# Editing a minibinder against bacterial thioredoxin

Target, bacterial thioredoxin: MATELNKTTFKSEIIDAKANALVDFYAPWCGPCRMMGPIIDSLAAKFPNAKIVKVNIDESPEIAEAYNVSVIPTLVFFKGGEAVNTQVGVVAEAELAKQIQEML

Starting binder: QNRDFELGVHVRRLKNGRERAYLSAYGPPDYEVTEEELRRFREELRRYASREDIRVIYENFRRNSRGLFSERSRRAILEIFRELLR

Predicted structure:
Amino acid sequence: MATELNKTTFKSEIIDAKANALVDFYAPWCGPCRMMGPIIDSLAAKFPNAKIVKVNIDESPEIAEAYNVSVIPTLVFFKGGEAVNTQVGVVAEAELAKQIQEML
Amino acid sequence: QNRDFELGVHVRRLKNGRERAYLSAYGPPDYEVTEEELRRFREELRRYASREDIRVIYENFRRNSRGLFSERSRRAILEIFRELLR
């Protein structure tokens, strides 16, 4: 399963580490986020050398605010610890896999 | 039945006591959002979202919603935001 980050671990694992990462911003009240979750978990298993993580915006509203996440589900790609691409909605696993390979 | 569609406004009380409106949105790229769904969405924004929330959601949706719903529907949603922000 993809790791869930909070304010502290997001800072250390994404920002300070200057990581290349895919972040799934979600909330428990978001129906379509339940469709995205299994896709993210599958990709985390397929790309163990990629940082593929989740952020619960109810638990970590500060992270959502910092990246202007006001529509969910939202996927944000990070390169060198900086947000470089944002997508709203559920994205098919094959399409995300292509994007992950291009990011790495 | 619109099982593969969501366009809903949610108000959450943040840990710091502030309230903030969020949008949960999903629909396939050929989904045509109906007039009734658009009317409900407009009413939800008007009733539950502050003007500042509407602006933040609008900018996020405008920039990042390509491929979400049909292009005609996406434009109709964007026009609702513009109407409310006038």

Every structure and outcome here comes from computational prediction, not from experiment.

## Arginine 12 to glutamate, arginine 18 to lysine, arginine 20 to glutamine, valine 56 to isoleucine

The starting binder is our baseline. On its strands, Arg12 packs against target Trp29 and forms a salt bridge with Asp58, while Arg18 and Arg20 graze target Glu65. The backbone of helical Val56 hydrogen-bonds to target Ser70.

The variant is predicted to impair binding. Lys18 pairs with target Glu65 and Gln20 gains packing, but the Asp58 bridge and position 56's hydrogen bond disappear. Placing glutamate near an aspartate may outweigh the gains.

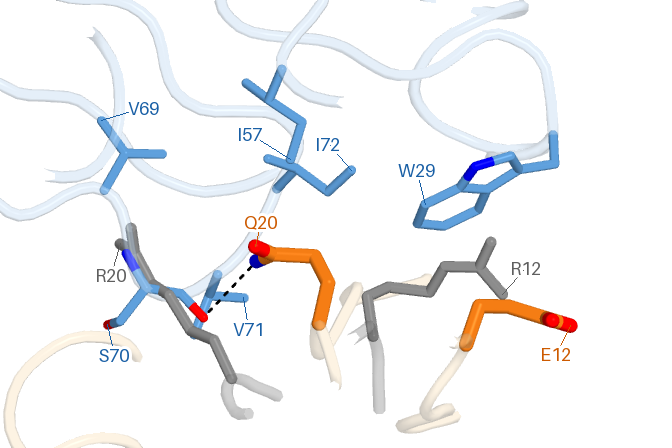
Arginine 20 to glutamine and arginine 12 to glutamate near target Trp29 and Ser70, with the old binder overlaid on the new pose (old side chains gray, new orange, target blue). These views use one predicted model apiece and draw its polar contacts as dashes; the text counts only contacts that most of the models share.

## Glutamate 6 to arginine, leucine 23 to isoleucine, serine 24 to alanine, asparagine 64 to histidine

Binder Glu6 and Ser24 touch target Pro32 and Cys30, respectively. Strand residue Leu23 pairs backbones with target Ser70 and Ile72, as helical Asn64 does with Val88.

These edits are predicted to impair binding. Most contacts survive, but His64 trades the Val88 bond for one to target Thr86. The contacts offer no clear explanation.

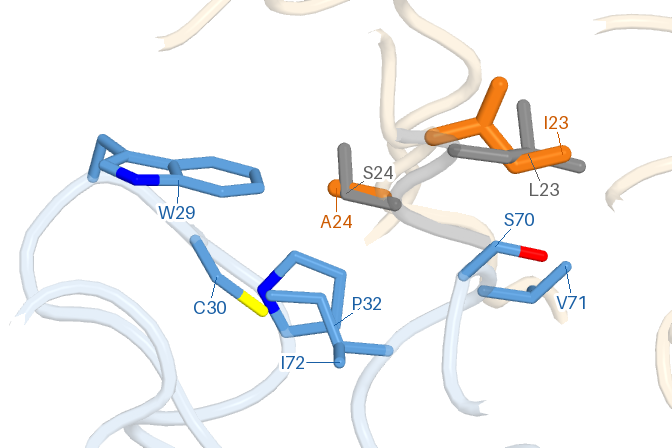
Leucine 23 to isoleucine and serine 24 to alanine beside target Cys30 and Val71.

## Glutamate 6 to serine, arginine 12 to valine, arginine 20 to isoleucine, tyrosine 22 to leucine

Tyr22, on the binder's third strand, lies against target Trp29, Ile57 and Ser70. Glu6, Arg12 and Arg20 reach target Pro32, Asp58 and, faintly, Glu65.

Predicted binding is impaired. The binder shifts, losing the Asp58 bridge and Ala25's backbone bond to target Ile72. The smaller side chains may hold the sheet in place less well.

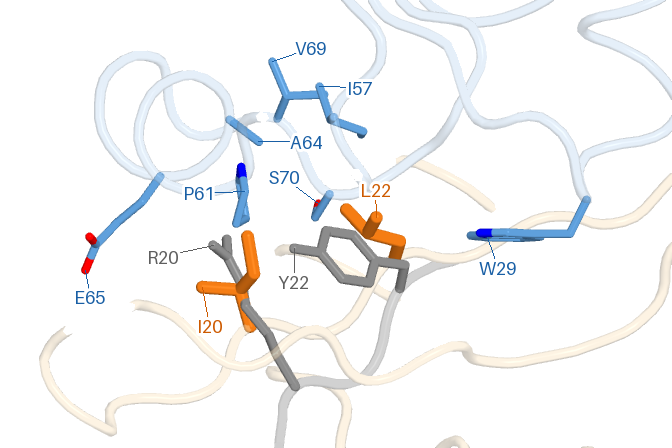
Tyrosine 22 to leucine and arginine 20 to isoleucine near target Trp29, Ile57 and Glu65.

## Lysine 15 to glutamine, arginine 20 to alanine

From a binder loop, Lys15 hydrogen-bonds to the backbone of target Glu59. Arg20 only brushes target Glu65, Val69 and Ser70.

The pair is predicted to impair binding greatly. Gln15 scarcely reaches Glu59, and Ala20 makes no lasting contact. Removing two positive charges near an acidic surface probably costs attraction.

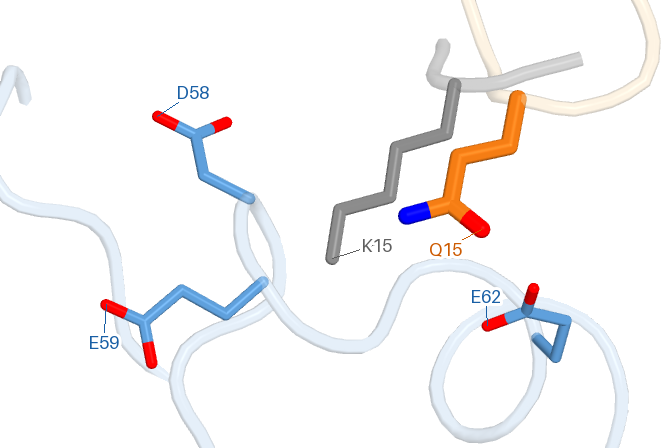
Lysine 15 to glutamine near target Asp58, Glu59 and Glu62.

## Glutamate 6 to aspartate, tyrosine 22 to histidine

Glu6, on the binder's first strand, rests on target Pro32, and Tyr22 on target Trp29, Ile57 and Ser70.

A large impairment of binding is predicted. Both replacements keep those partners, and His22 adds a bond to the target's Val69 backbone, though binder Arg12 leaves Trp29. Histidine may cover this hydrophobic patch less well, but the contacts hardly explain so large a loss.

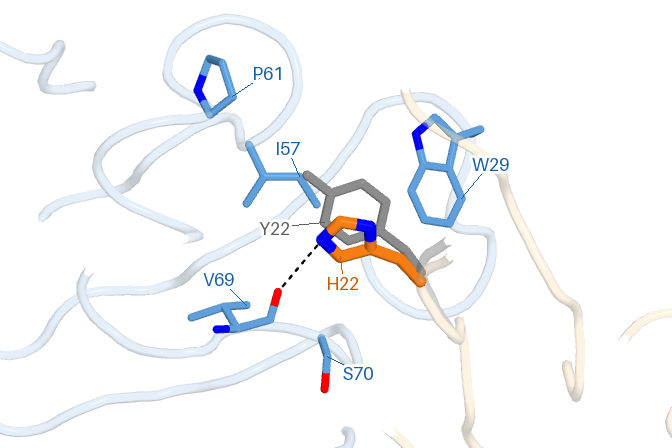
Tyrosine 22 to histidine beside target Trp29, Ile57 and Val69.

## Lysine 15 to arginine, leucine 23 to aspartate

Binder Lys15 bonds to target Glu59, while Leu23 sets its side chain against target Val71.

This variant is predicted to impair binding severely, and its placement on the target is uncertain. A likely cause is the cost of burying aspartate's charge beside a valine.

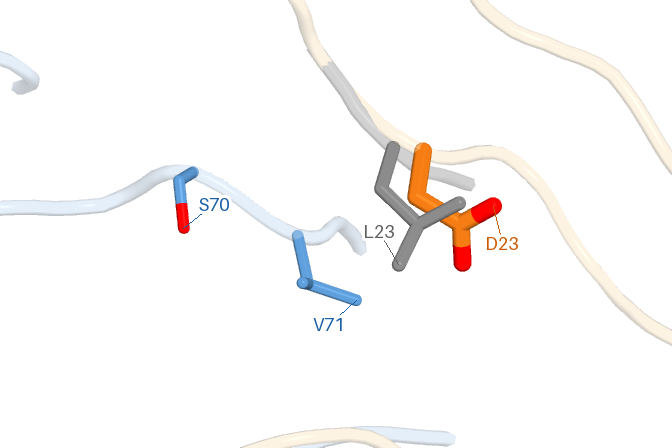
Leucine 23 to aspartate with target Ser70 and Val71.

## Histidine 10 to proline, tyrosine 22 to glutamate, leucine 23 to phenylalanine, serine 24 to leucine

The binder's strand residues His10 and Tyr22 both touch target Trp29. Leu23 meets target Val71, and Ser24 meets Cys30.

Predicted binding falls sharply, with no reliable bound arrangement. Proline could disrupt the sheet, and glutamate removes an aromatic surface, but neither effect is isolated.

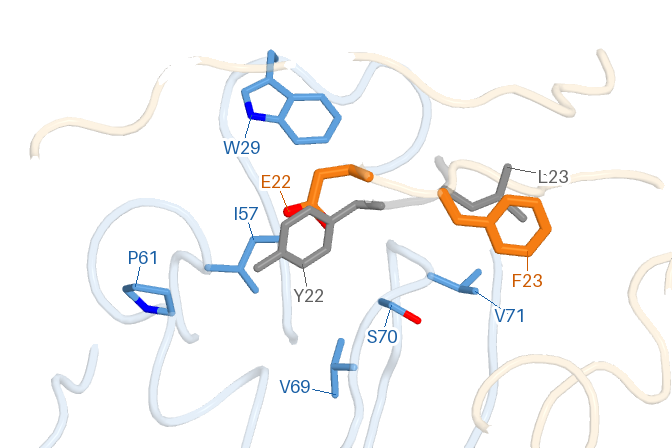
Tyrosine 22 to glutamate and leucine 23 to phenylalanine with target Trp29 and Val71.

## Glutamate 6 to arginine, arginine 18 to serine, alanine 25 to glycine, leucine 68 to glutamate

In the binder's loops, Ala25 pairs backbones with target Ile72, and Leu68 grazes target Val88 and Gly89. Glu6 touches target Pro32, and Arg18 approaches Glu65.

The edits are predicted to impair binding greatly, leaving the new contacts uncertain. Glycine may loosen the paired backbone, while Glu68 may bring charge to a nonpolar patch.

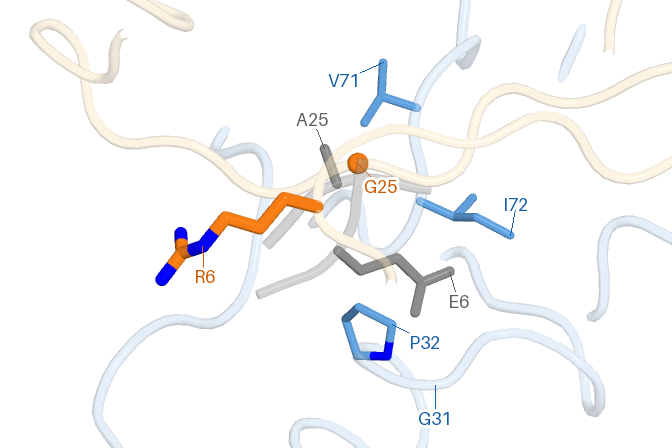
Alanine 25 to glycine and glutamate 6 to arginine with target Pro32 and Ile72.

## Histidine 10 to isoleucine, arginine 20 to histidine, isoleucine 57 to histidine, asparagine 60 to glutamine

Binder His10 contacts target Trp29, while binder Arg20 and Ile57 skim target Ser70. On the second helix, Asn60 touches target Val71 and bonds to the Asn68 backbone.

Binding is predicted to suffer heavily, and no dependable complex emerges. Losing arginine's charge or disturbing helix packing could contribute.

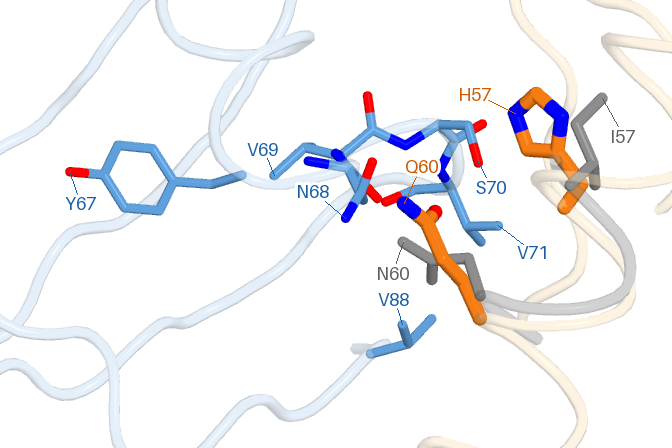
Asparagine 60 to glutamine and isoleucine 57 to histidine, overlaid on the baseline pose near target Asn68, Ser70 and Val71.

## Serine 24 to proline, asparagine 64 to glutamine

Binder Ser24 touches target Cys30 and lies between two backbone-pairing residues. Asn64 contacts target Thr86 and Val88.

Together the edits are predicted to impair binding severely. The binder cannot be placed with confidence, perhaps because proline restricts the backbone just where it must match the target's.

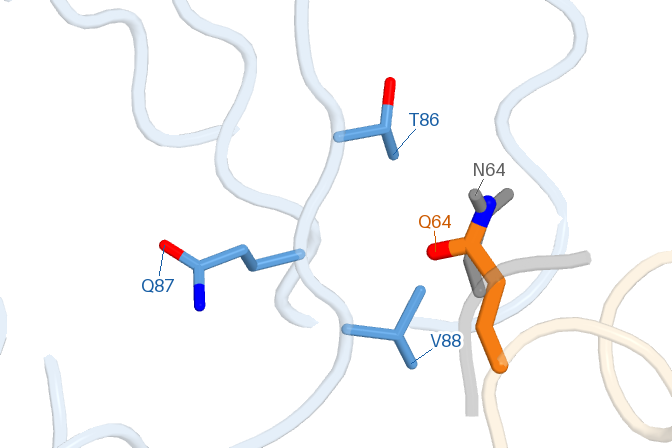
Asparagine 64 to glutamine with target Thr86 and Val88.

## Lysine 15 to tyrosine, tyrosine 22 to threonine, serine 24 to glycine, alanine 25 to valine

These binder residues contact, in order, target Glu59, the Trp29 patch, Cys30 and Ile72.

The prediction is a large impairment. Val25 keeps the backbone bond, but Tyr15 disengages, Thr22 misses target Ile57, and binder Arg12 loses its salt bridge. Reduced packing and weaker charge pairing plausibly combine.

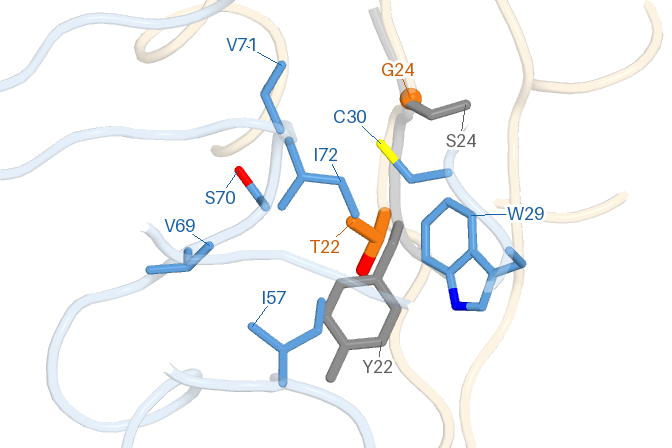
Tyrosine 22 to threonine and serine 24 to glycine near target Trp29, Cys30 and Ile57.

## Histidine 10 to tyrosine, arginine 20 to serine

Binder His10 leans on target Trp29, and Arg20 lies just within reach of target Glu65.

The variant is predicted to impair binding. Tyr10 keeps the Trp29 contact, whereas Ser20 finds no stable partner. Arginine's length and charge may matter more than its light contacts suggest.

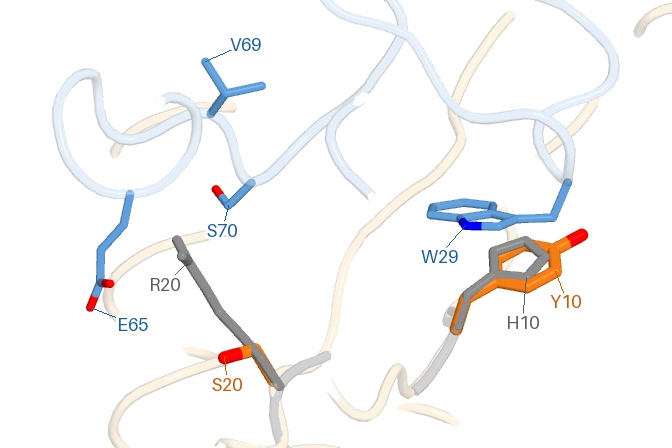
Histidine 10 to tyrosine and arginine 20 to serine near target Trp29 and Glu65.

## Leucine 14 to serine, arginine 20 to glutamate

Leu14, on the binder's second strand, covers target Pro61, with Arg20 near target Glu65.

Predicted binding is strongly impaired. Ser14 gives up the hydrophobic contact, and Glu20 sits close to the like-charged Glu65. Both lost packing and repulsion probably contribute.

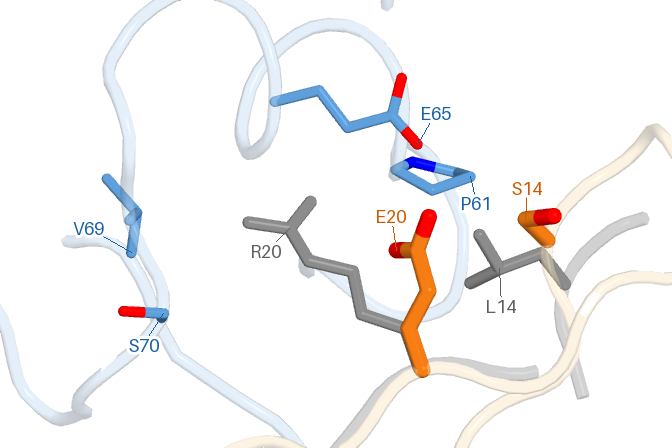
Arginine 20 to glutamate and leucine 14 to serine near target Pro61 and Glu65.

## Tyrosine 26 to phenylalanine, phenylalanine 61 to tyrosine

The binder's loop residue Tyr26 rests against target Pro32, Met35 and Val90. Helical Phe61 grazes target Val71.

This exchange is predicted to impair binding. One hydroxyl is removed and another added, but the contacts stay the same and do not explain the result.

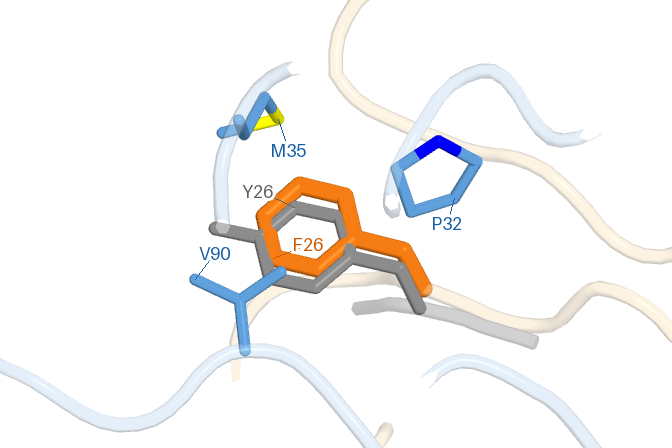
Tyrosine 26 to phenylalanine beside target Pro32, Met35 and Val90.

## Alanine 25 to methionine, asparagine 64 to glutamine

Binder Ala25 and Asn64 make backbone bonds to target Ile72 and Val88, respectively.

Predicted binding is essentially unchanged, so the starting design remains the baseline. Met25 keeps its bond and adds packing against target Val71 and Val88, while Gln64 loses its bond, so gain and loss may cancel. Tolerance of Gln64 here points toward proline as the problem in the earlier Pro24 and Gln64 variant.

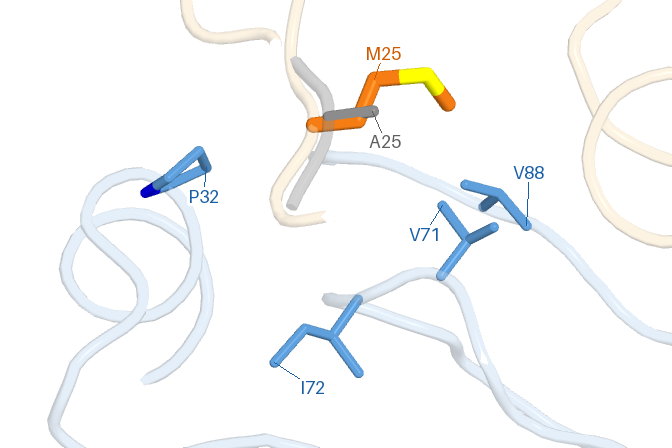
Alanine 25 to methionine beside target Val71, Ile72 and Val88.

## Valine 11 to leucine, serine 24 to glutamate

Val11, on the binder's second strand, has no regular target partner. Loop residue Ser24 touches target Cys30.

The pair is predicted to improve binding, and both edits enter the baseline. Glu24 spans target Cys30 and Pro32 and hydrogen-bonds to the Gly31 backbone. Its longer reach plausibly helps, although Leu11, still away from the target, could act through the fold.

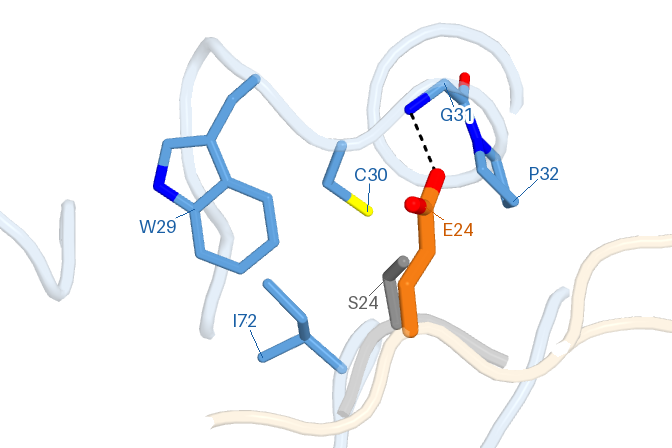
Serine 24 to glutamate beside target Cys30, Gly31 and Pro32.

## Tyrosine 26 to proline, glycine 27 to aspartate, threonine 34 to serine, asparagine 60 to valine

Binder Tyr26 covers target Pro32, Met35 and Val90, while loop residues Gly27 and Thr34 lack steady partners. Asn60 contacts target Asn68 and Val71.

This variant is predicted to improve binding greatly, and all four edits carry forward. Asp27 takes over Met35 and Val90 as Pro26 withdraws, and Val60 only skims target Ser70. Binder Arg20 gains a hydrogen bond to Ser70, and Asn64 and Leu68 settle against target Val71, although Glu6 and Lys15 lose contacts. A stiffer loop and a less polar helix face may seat the binder better, but no single edit can take the credit.

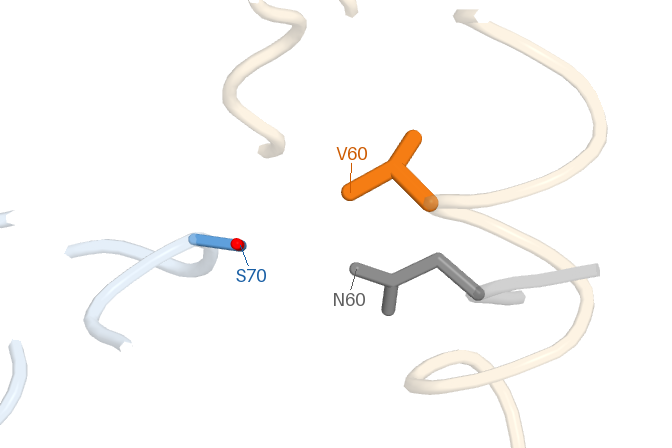
Asparagine 60 to valine near target Ser70, with the old binder overlaid on the new pose.

## Arginine 12 to glutamine, arginine 18 to tyrosine, arginine 20 to phenylalanine, glutamate 24 to arginine

In this baseline, Arg12 and Arg18 form salt bridges with target Asp58 and Glu65. Arg20 bonds to target Val69 and Ser70, and Glu24 lies against target Cys30 and Pro32.

The edits are predicted to impair binding greatly and are not kept. No trustworthy placement remains, probably in part because the replacements cannot form either salt bridge.

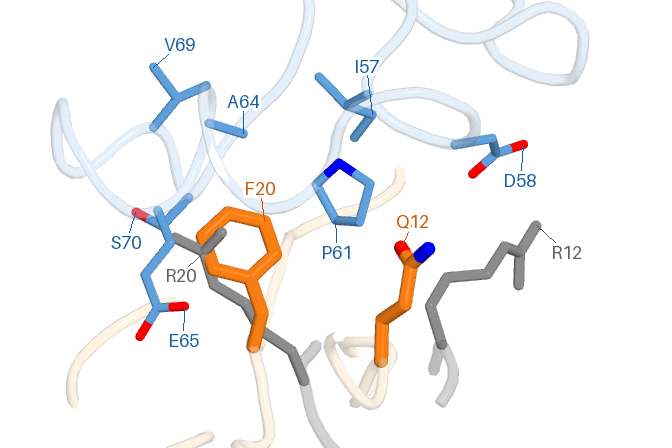
Arginine 20 to phenylalanine and arginine 12 to glutamine with target Asp58, Glu65 and Ser70.

## The resulting design and what the target favors

The best design is: QNRDFELGVHLRRLKNGRERAYLEAPDPPDYEVSEEELRRFREELRRYASREDIRVIYEVFRRNSRGLFSERSRRAILEIFRELLR

It carries Leu11, Glu24, Pro26, Asp27, Ser34 and Val60. Its interface is confidently modelled, and it is predicted to bind far better than the start.

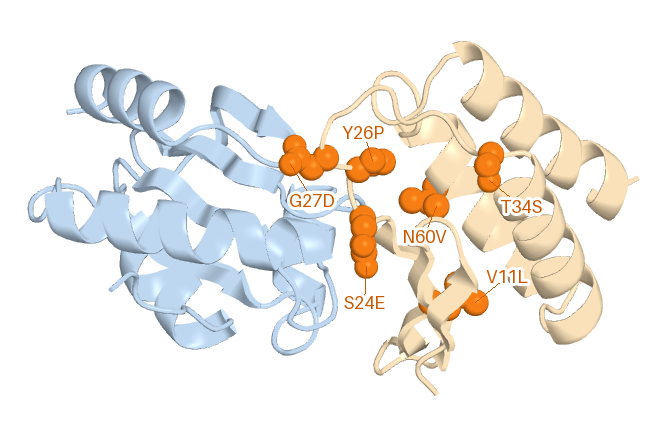
The final complex, with the target pale blue, the binder pale orange and side chains that differ from the start as orange spheres.

The predictions favor a binder whose positions 23 and 25 pair backbones with the target at Ser70 and Ile72, using leucine at 23 and alanine, or possibly methionine, at 25. Tyr22 and His10 supply rings against target Trp29, and Leu14 gives target Pro61 a hydrophobic partner. Arginines at 12, 18 and 20 complement the target's acidic Asp58 and Glu65.

They also favor glutamate at 24 beside target Cys30 and Pro32, introduced with Leu11. Pro26, Asp27, Ser34 and Val60 are favored as a group, with Asp27 meeting target Met35 and Val90, and binder Asn64 and Leu68 meeting target Val71.

The predictions argue against stripping positive charge from the sheet, placing acids at 12, 20, 22 or 23, shrinking Tyr22, or putting proline or glycine within the backbone-pairing segment. Because every variant combines edits, these preferences for individual positions remain inferences.